# Design review: an antibody Fv against an HPr domain-containing protein

The target was an HPr domain-containing protein, possibly represented by just one of its domains.

Target sequence: MANANNAAIVEISQTANKFRSSIVLQYDNKYIDVKSILGLFTTLLTTSNYDLHVHGPDAEEAKAAMAEVFQKHGLTINSIQD

Starting Fv: VH: EVQLQESGPSLVKPSQTLSLTCSVTGDSVSSRKWSWIRKFPGNKLEYMGYIDYEGGTYYHPSLKSRISITRDTSKNQYYLQLNSVTTEDTATYYCASRGLSVWGAGTTVTVSS VL: DIVLTQSPATLSVTPGDSVSLSCRASQSVSIRLHWYQQKSHESPRLLIKYASILASGIPSRFSGSGSGTDFTLSINSVETEDFGMYFCQQSRSSPFTFGGGTKLEIK

Folding the sequences together gives this model.
């Protein structure tokens, strides 16, 4: 089985790409652009907690969308930051 | 580190205009959205509105006829103006980032004759 | 307008106890429910965003759960610095509204 469901990776990346803001996933000391489908494919795990960094003009809308799509796919966000 | 500080009068007479200033340090007032919140006696909080990075505004519907939120990017400040105040506008006023992750210290305004 | 009802109004506990605070919305707010703490003579402090996500710098003894209309803030092993007011706030529908608060006080 691939890292996280392929449908989850696609939906998360597609959702992130709707926003102008920067959306970055922090896992351990690595920072991954959530808009990058390849980056998500190599990093996203269902049992790990992630810190999400969101910065930009539509950041509050992006944070809400990310929280909802992560919840939909059973992925845990440990913190969400500016 | 972003810091917010309210300033303005502590006493305003009924029917006058309440004007408050929020000074922003550690970030540009034009780089994100900024809000005003007030807390009435009795611990009731009200989200009054915000100004976005392009100058667009959102206002609580009950305040829409009397409220104005503006900014001055050269002073790195944004402002609250509330017209035609009554004693029911007595509250502690807070400036905050739109997501409410950063708050000012608050300023108490009493509306009394 | 979406009314948020917090219960109980006051919760008296001993440090070390684990507690849960309730927030009920008059209609669904999905997960767009946020929690704040306000101690005496201080500004409100964001604790939880989107029902369950910790804000930056918030200790892991705080957690949130729920979606739709019923939400819970949990504090595992209350510490002396946790006493104060707790408010929920929804950002699903305009106007954005706050609950009436729960006072957490020492028994």
């Amino acid at each position: 089985m691939a890292n996280a469901n392929n449908a989850a990776i696609v939906e998360i990346s597609q959702t992130a790409n709707k926003f102008r803001s920067s959306i970055v996933l922090q896992y351990d000391n690595k920072y991954i652009d959530v808009k990058s489908i390849l980056g998500l494919f190599t990093t996203l795990l269902t049992t790990s907690n992630y810190d999400l960094h969101v910065h930009g003009p539509d950041a509050e809308e992006a944070k809400a969308a990310m929280a909802e799509v992560f919840q939909k796919h059973g992925l845990t966000i440990n913190s969400i930051q500016d | 580190e972003v810091q917010l500080q309210e300033s303005g009068p502590s006493l305003v007479k009924p029917s006058q205009t309440l004007s408050l200033t929020c000074s922003v340090t550690g970030d540009s007032v034009s780089s994100r959205k900024w809000s005003w919140i007030r807390k009435f006696p009795g611990n009731k909080l009200e989200y009054m509105g915000y100004i976005d990075y392009e100058g667009g505004t959102y206002y609580h519907p009950s305040l829409k006829s009397r409220i104005s939120i503006t900014r001055d990017t050269s002073k790195n400040q944004y402002y609250l103006q509330l017209n035609s105040v009554t004693t029911e506008d007595t509250a502690t006023y807070y400036c905050a980032s739109r997501g409410l992750s950063v708050w000012g210290a608050g300023t108490t305004v009493t509306v009394s004759s | 307008d979406i009314v948020l009802t917090q219960s109980p109004a006051t919760l008296s506990v001993t440090p070390g106890d684990s507690v849960s605070l309730s927030c009920r919305a008059s209609q669904s707010v999905s997960i767009r429910l946020h929690w704040y703490q306000q101690k005496s003579h201080e500004s409100p402090r964001l604790l939880i965003k989107y029902a369950s996500i910790l804000a930056s710098g918030i200790p892991s003894r705080f957690s949130g759960s729920g979606s739709g209309t019923d939400f819970t803030l949990s504090i595992n092993s209350v510490e002396t610095e946790d006493f104060g007011m707790y408010f929920c706030q929804q950002s699903r529908s305009s106007p954005f509204t706050f609950g009436g608060g729960t006072k957490l006080e020492i028994k």

The site centred on a helix bearing Glu60, Glu61, Lys63, Ala64, Ala67 and Glu68, together with the stretch from Ile77 to Asp82 and loop residues Arg20 and Pro57. Binder residues are marked VH or VL, and unmarked residues belong to the target. Numbering is sequential along each chain.

All structures and outcomes here were computed, and none was measured in a laboratory. Each trial mutated the reference, meaning the best design up to that point.

## 1. VL Y50S

Swapping in VL Y50S gave a weaker predicted binder. The CDR-L2 tyrosine had lain against Lys63, Ala64, Ala67 and Ile80, whereas serine only grazed Ala67. This largely nonpolar patch probably needed a bigger side chain to cover it. The starting design remained the reference.

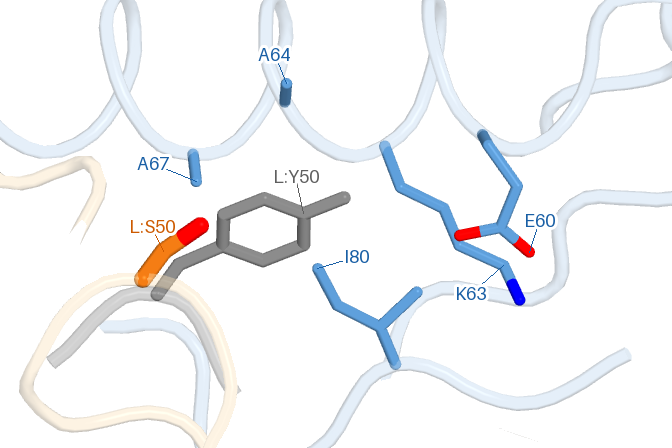
VL Y50S near Lys63, Ala64, Ala67 and Ile80, with the old side chain gray, the new one orange and target residues blue. Each close-up shows one of several predicted models, with close polar atoms joined by dashes; the description keeps to bonds found in a majority of the models.

## 2. VH K33Y and G99D, VL R32D and L54I

For VH K33Y and G99D with VL R32D and L54I, predicted binding was far lower, and no reliable pose emerged. VH Lys33 and VL Arg32 had formed salt bridges with Glu61 and Glu68. Removing both cations while adding aspartates near an acidic helix was a plausible cause, though no mutation could be singled out.

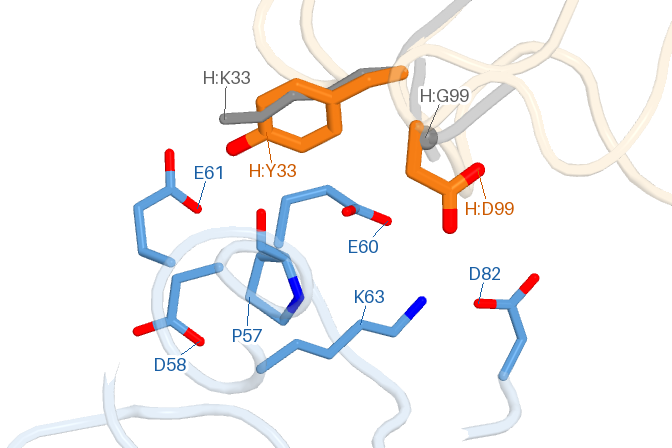
VH K33Y and G99D laid onto the reference pose, near Glu60 and Glu61.

## 3. VL Y50L and A51S

Once the binder took on VL Y50L and A51S, its predicted engagement was enhanced. Leucine still covered Lys63, Ala64 and Ala67 but missed Ile80, and neither residue at VL position 51 made lasting contact. VL Arg32 gained packing on Ala64, and VL Lys49 hydrogen-bonded to the Ile80 backbone. Both mutations entered the reference, their separate contributions unknown.

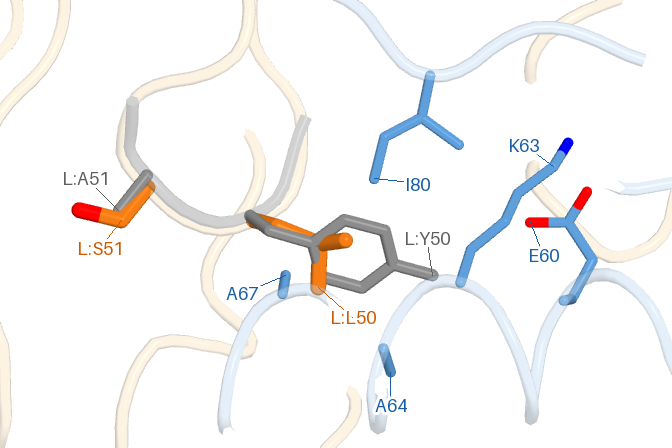
VL Y50L and A51S near Lys63, Ala64, Ala67 and Ile80.

## 4. VH Y53W and VL I31H

VH Y53W with VL I31H seemed to diminish predicted affinity sharply, leaving the pose uncertain. VH Tyr53 had rested on Pro57, and VL Ile31 in CDR-L1 on Ala67 and Glu68. Either the bulkier tryptophan or the more polar histidine might have spoiled the fit.

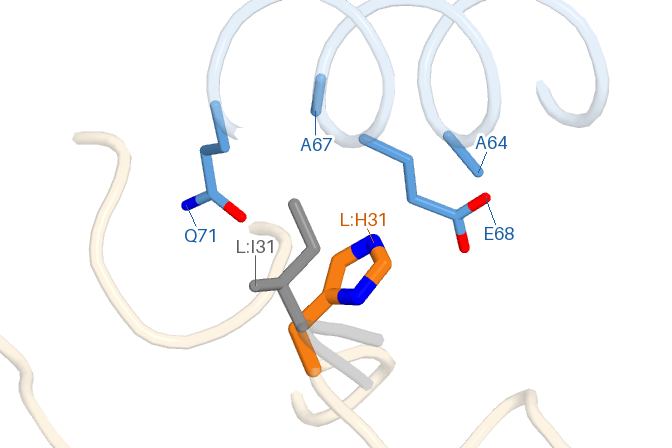
VL I31H near Ala67, Glu68 and Gln71.

## 5. VL S30D and I31V

Against the reference, VL S30D with I31V lost heavily on predicted binding and yielded no dependable pose. VL Ser30 had hydrogen-bonded to Glu68, which an aspartate would tend to repel. Valine also offered less surface to Ala67 and Glu68, so either change could have mattered.

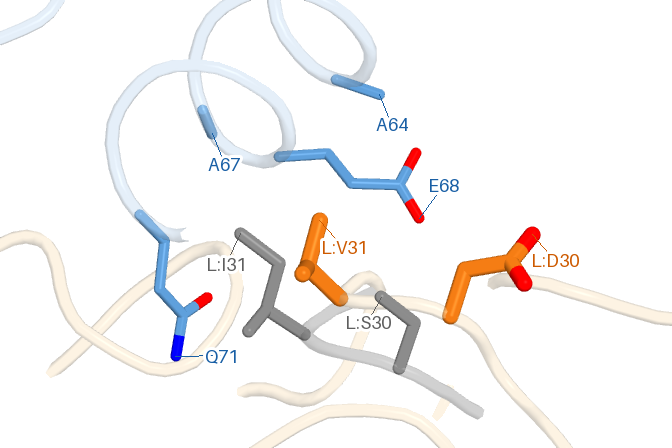
VL S30D and I31V near Ala67 and Glu68.

## 6. VH K33R and G99H

Calculations indicated that VH K33R with G99H disfavored complex formation. Arginine kept the Glu61 salt bridge, and histidine in CDR-H3 pressed against Glu60, which glycine had only brushed. However, VL Leu50 lost Ala67 and VL Ile53 lost Ile77, suggesting that the new contact came at the light chain's expense.

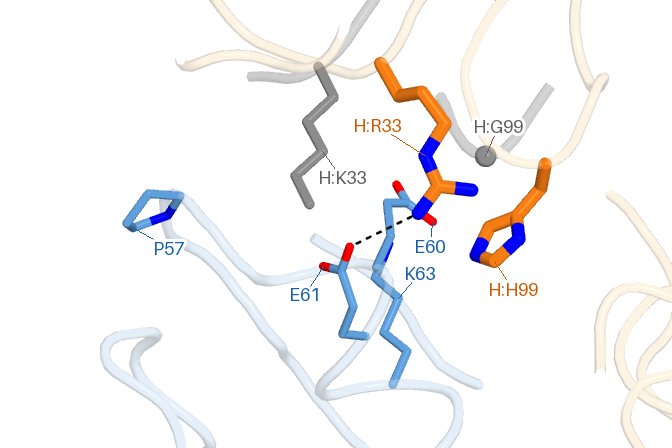
VH K33R and G99H near Glu60 and Glu61.

## 7. VL L50F and I53N

Swapping in VL L50F and I53N left predicted binding about level. Phenylalanine covered the same helix residues as leucine, and asparagine retained the contacts with Ile77, Ser79 and Ile80. New polar links to Arg20, Glu60 and Asp82 may have offset lost CDR-L1 contacts with Ala64 and Glu68. Neither mutation was kept.

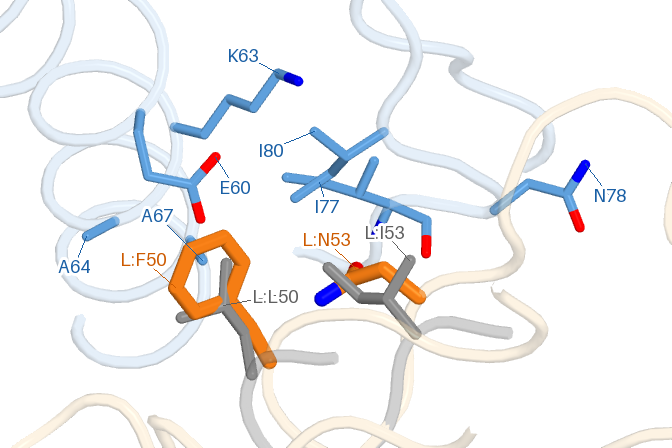
VL L50F and I53N near Lys63, Ala67, Ile77 and Ile80.

## 8. VH K33R

For VH K33R alone, predicted binding was higher. Unlike the lysine that had paired with Glu61, this CDR-H1 arginine made no persistent contact. The benefit was probably indirect: VL Arg32 took over Glu61, VH Arg98 left Glu60 for a salt bridge with Asp82, and VH Tyr53 packed against Arg20. This variant became the reference and implicated VH G99H in the loss in trial 6.

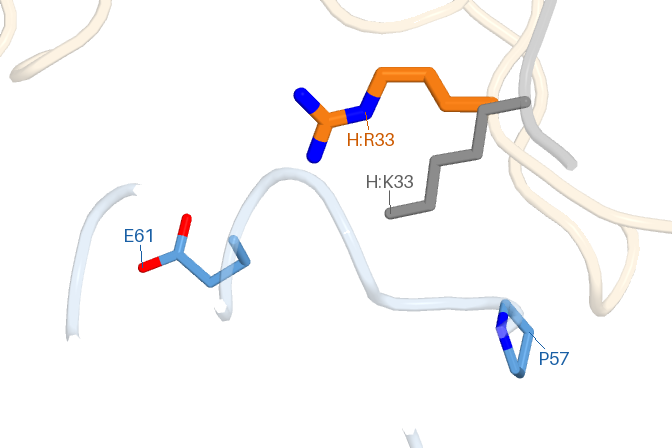
VH K33R near Pro57 and Glu61.

## 9. VH S31K

When the binder took on VH S31K, its predicted engagement was roughly preserved. Like serine, lysine merely skimmed Gly56 and Pro57 at the edge of the site, so its charge found no partner. Packing on Arg20 and Lys63 lapsed elsewhere, and the reference stayed unchanged.

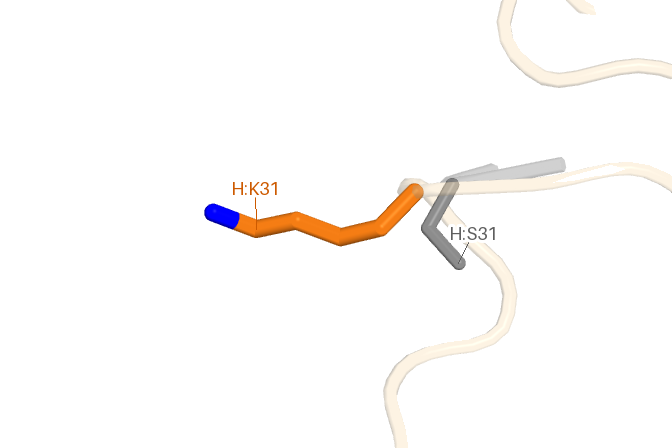
VH S31K, with no target residue close enough to be drawn.

## 10. VL I31K

VL I31K seemed to diminish predicted affinity greatly, and the Fv could not be placed reliably. Although lysine might have paired with Glu68, isoleucine's packing on Ala67 and Glu68 apparently mattered more. This single mutation suggested that VL position 31 needed a well-fitted hydrophobic side chain.

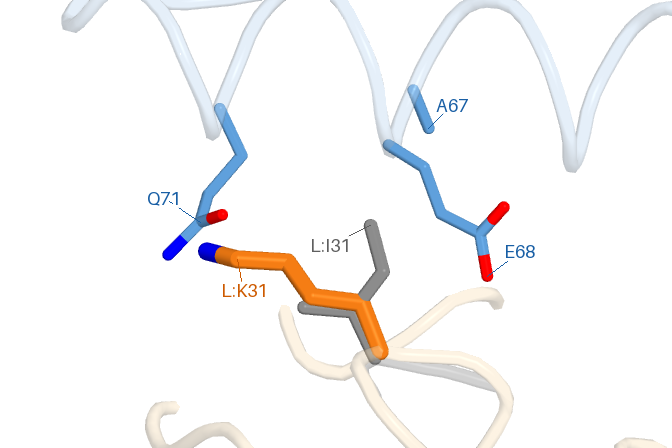
VL I31K laid onto the reference pose, near Ala67, Glu68 and Gln71.

## 11. VH E54D, VL I31L, R32Y and L50V

Against the reference, VH E54D with VL I31L, R32Y and L50V lost badly on predicted binding, with no trustworthy pose. VH Glu54 had paired with Arg20, and VL Arg32 with both Glu61 and Glu68. One charged side chain was shortened, another neutralized and two packing residues reshaped, so the cause remained unresolved.

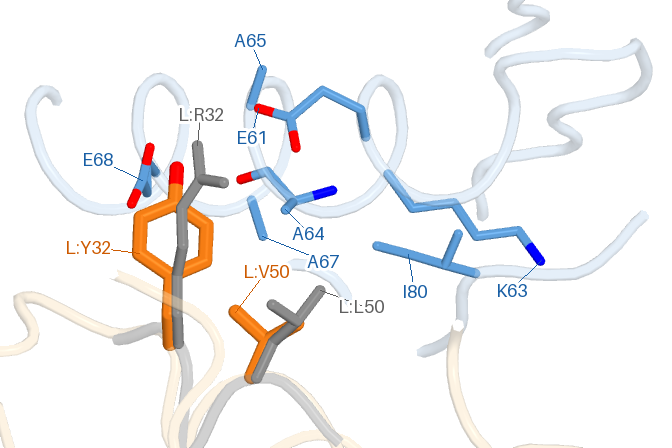
VL R32Y and L50V laid onto the reference pose, near Glu61, Ala64 and Glu68.

## 12. VL R32Y and L50F

Calculations indicated that VL R32Y with L50F strongly disfavored complex formation, and the pose was again uncertain. Phenylalanine had been tolerated in trial 7, albeit in a different background. Suspicion therefore fell on the tyrosine, which could not replace arginine's salt bridges to Glu61 and Glu68.

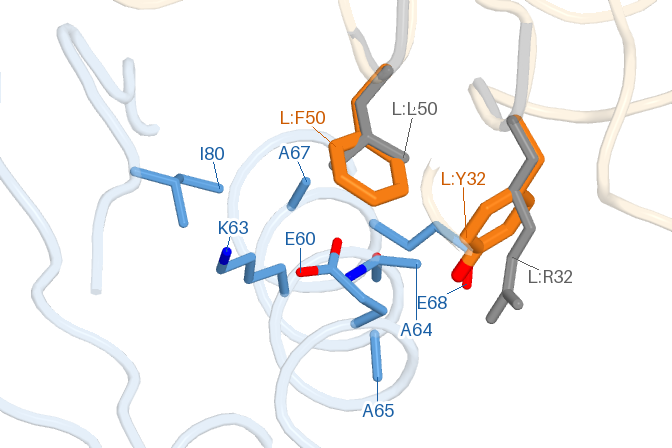
VL R32Y and L50F laid onto the reference pose, near Ala64, Ala67 and Glu68.

## 13. VH S31N

Swapping in VH S31N produced a weaker predicted binder. Serine had lightly touched Gly56 and Pro57, and asparagine brushed only Pro57. So small a difference in contacts did not explain the result.

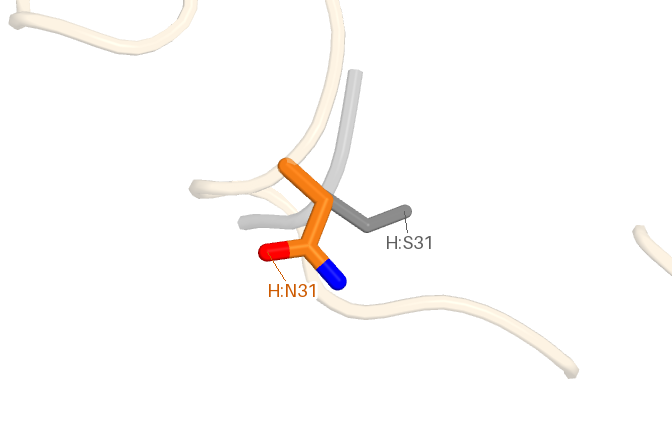
VH S31N, with no target residue near enough to be shown.

## 14. VH R98K

For VH R98K, predicted binding was much lower. The CDR-H3 arginine had paired with Asp82, but lysine bridged Glu60 and Glu61 instead. VH Tyr53 lost Arg20 and Asp58, and VL Leu50 lost Lys63. Charge alone was not enough; arginine's reach and broad guanidinium group may have supported a better arrangement.

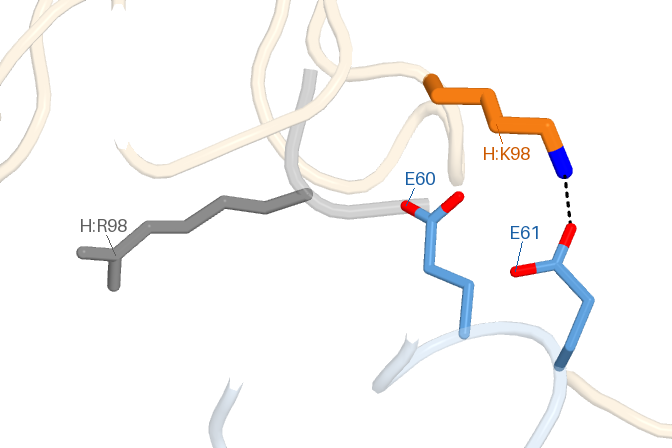
VH R98K near Glu60 and Glu61, with the reference binder laid onto the new pose.

## 15. VH S31E and Y53V, VL K49R and L50Y

When the binder took on VH S31E and Y53V with VL K49R and L50Y, its predicted engagement was enhanced. VL Arg49, a framework residue, replaced lysine's backbone hydrogen bond with packing on Ile80 and took over the Asp82 salt bridge from VH Arg98. It remained near the like-charged Lys63.

The restored VL Tyr50 reached Ile80 again. VH Val53 kept Pro57 but gave up Arg20 and Asp58, while VH Glu31 made no stable contact. Better coverage of Ile80 may have helped, but no mutation was isolated. All four entered the reference.

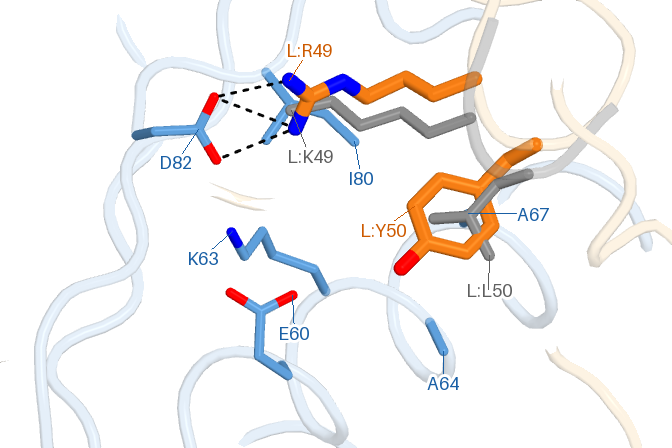
VL K49R and L50Y near Lys63, Ile80 and Asp82.

## 16. VL R32Y and L54M

VL R32Y with L54M seemed to diminish predicted affinity severely. Tyrosine packed on Ala64 and hydrogen-bonded to Glu68, but both of arginine's salt bridges were gone. Methionine formed a backbone hydrogen bond with Asn78, which leucine had only grazed, apparently too little to compensate.

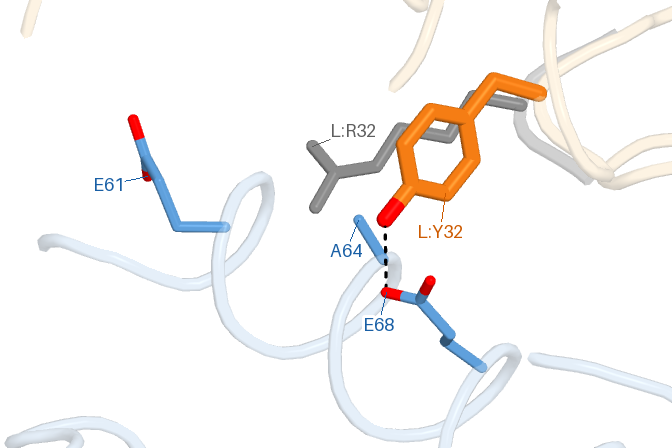
VL R32Y near Glu61, Ala64 and Glu68.

## 17. VH R32H and VL R32W

Against the reference, VH R32H with VL R32W lost by a wide margin on predicted binding. Histidine packed on Asp82, which VH Arg32 had scarcely reached. Tryptophan kept only Ala64, giving up Glu61 and Glu68. VH Arg98 regained its Asp82 salt bridge, but VL Arg49 lost Ile80 and Asp82. The uncovered glutamates were again a likely cause.

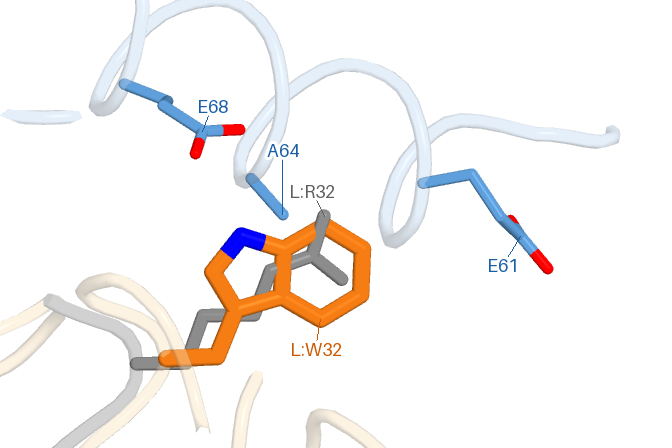
VL R32W near Glu61, Ala64 and Glu68.

## The final design

The best design came from trial 15, with a confidently modelled interface and far better predicted binding than the start. It carried VH S31E, K33R and Y53V, and VL K49R and A51S.

Final Fv: VH: EVQLQESGPSLVKPSQTLSLTCSVTGDSVSERRWSWIRKFPGNKLEYMGYIDVEGGTYYHPSLKSRISITRDTSKNQYYLQLNSVTTEDTATYYCASRGLSVWGAGTTVTVSS VL: DIVLTQSPATLSVTPGDSVSLSCRASQSVSIRLHWYQQKSHESPRLLIRYSSILASGIPSRFSGSGSGTDFTLSINSVETEDFGMYFCQQSRSSPFTFGGGTKLEIK

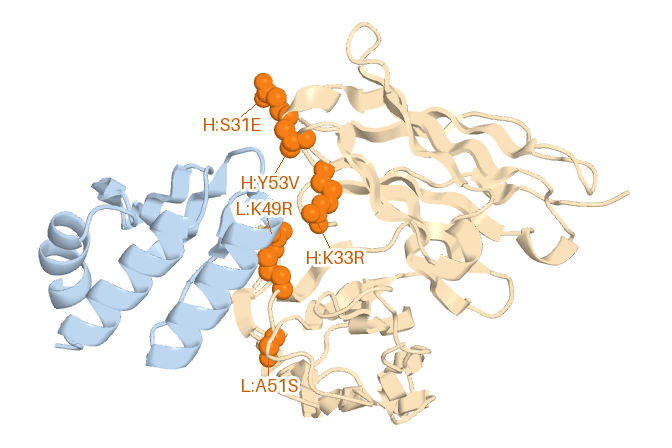
The final complex, with the target pale blue, the binder pale orange and side chains that differ from the start as orange spheres.

## What this target wants from a binder

The predictions favored arginine at VL position 32, spanning Glu61 and Glu68, beside VL Ile31 on Ala67, Glu68 and Gln71 and VL Ser30 hydrogen-bonded to Glu68. Every variant that replaced VL Ile31 or Arg32 fared far worse, although only VL I31K was tested alone.

The patch formed by Lys63, Ala64 and Ala67 suited leucine or an aromatic residue at VL position 50. Alongside it, the best design placed VL Ile53 over Ile77, Ser79 and Ile80, and paired VL Arg49 with Asp82. Arginine was preferred to lysine at VH positions 33 and 98, while VH Glu54 supplied a partner for Arg20.

The predictions argued against serine at VL position 50, lysine at VL position 31 and asparagine at VH position 31. Less directly, they discouraged histidine at VH position 99, aromatics in place of VL Arg32, and new acidic side chains facing the helix's glutamates.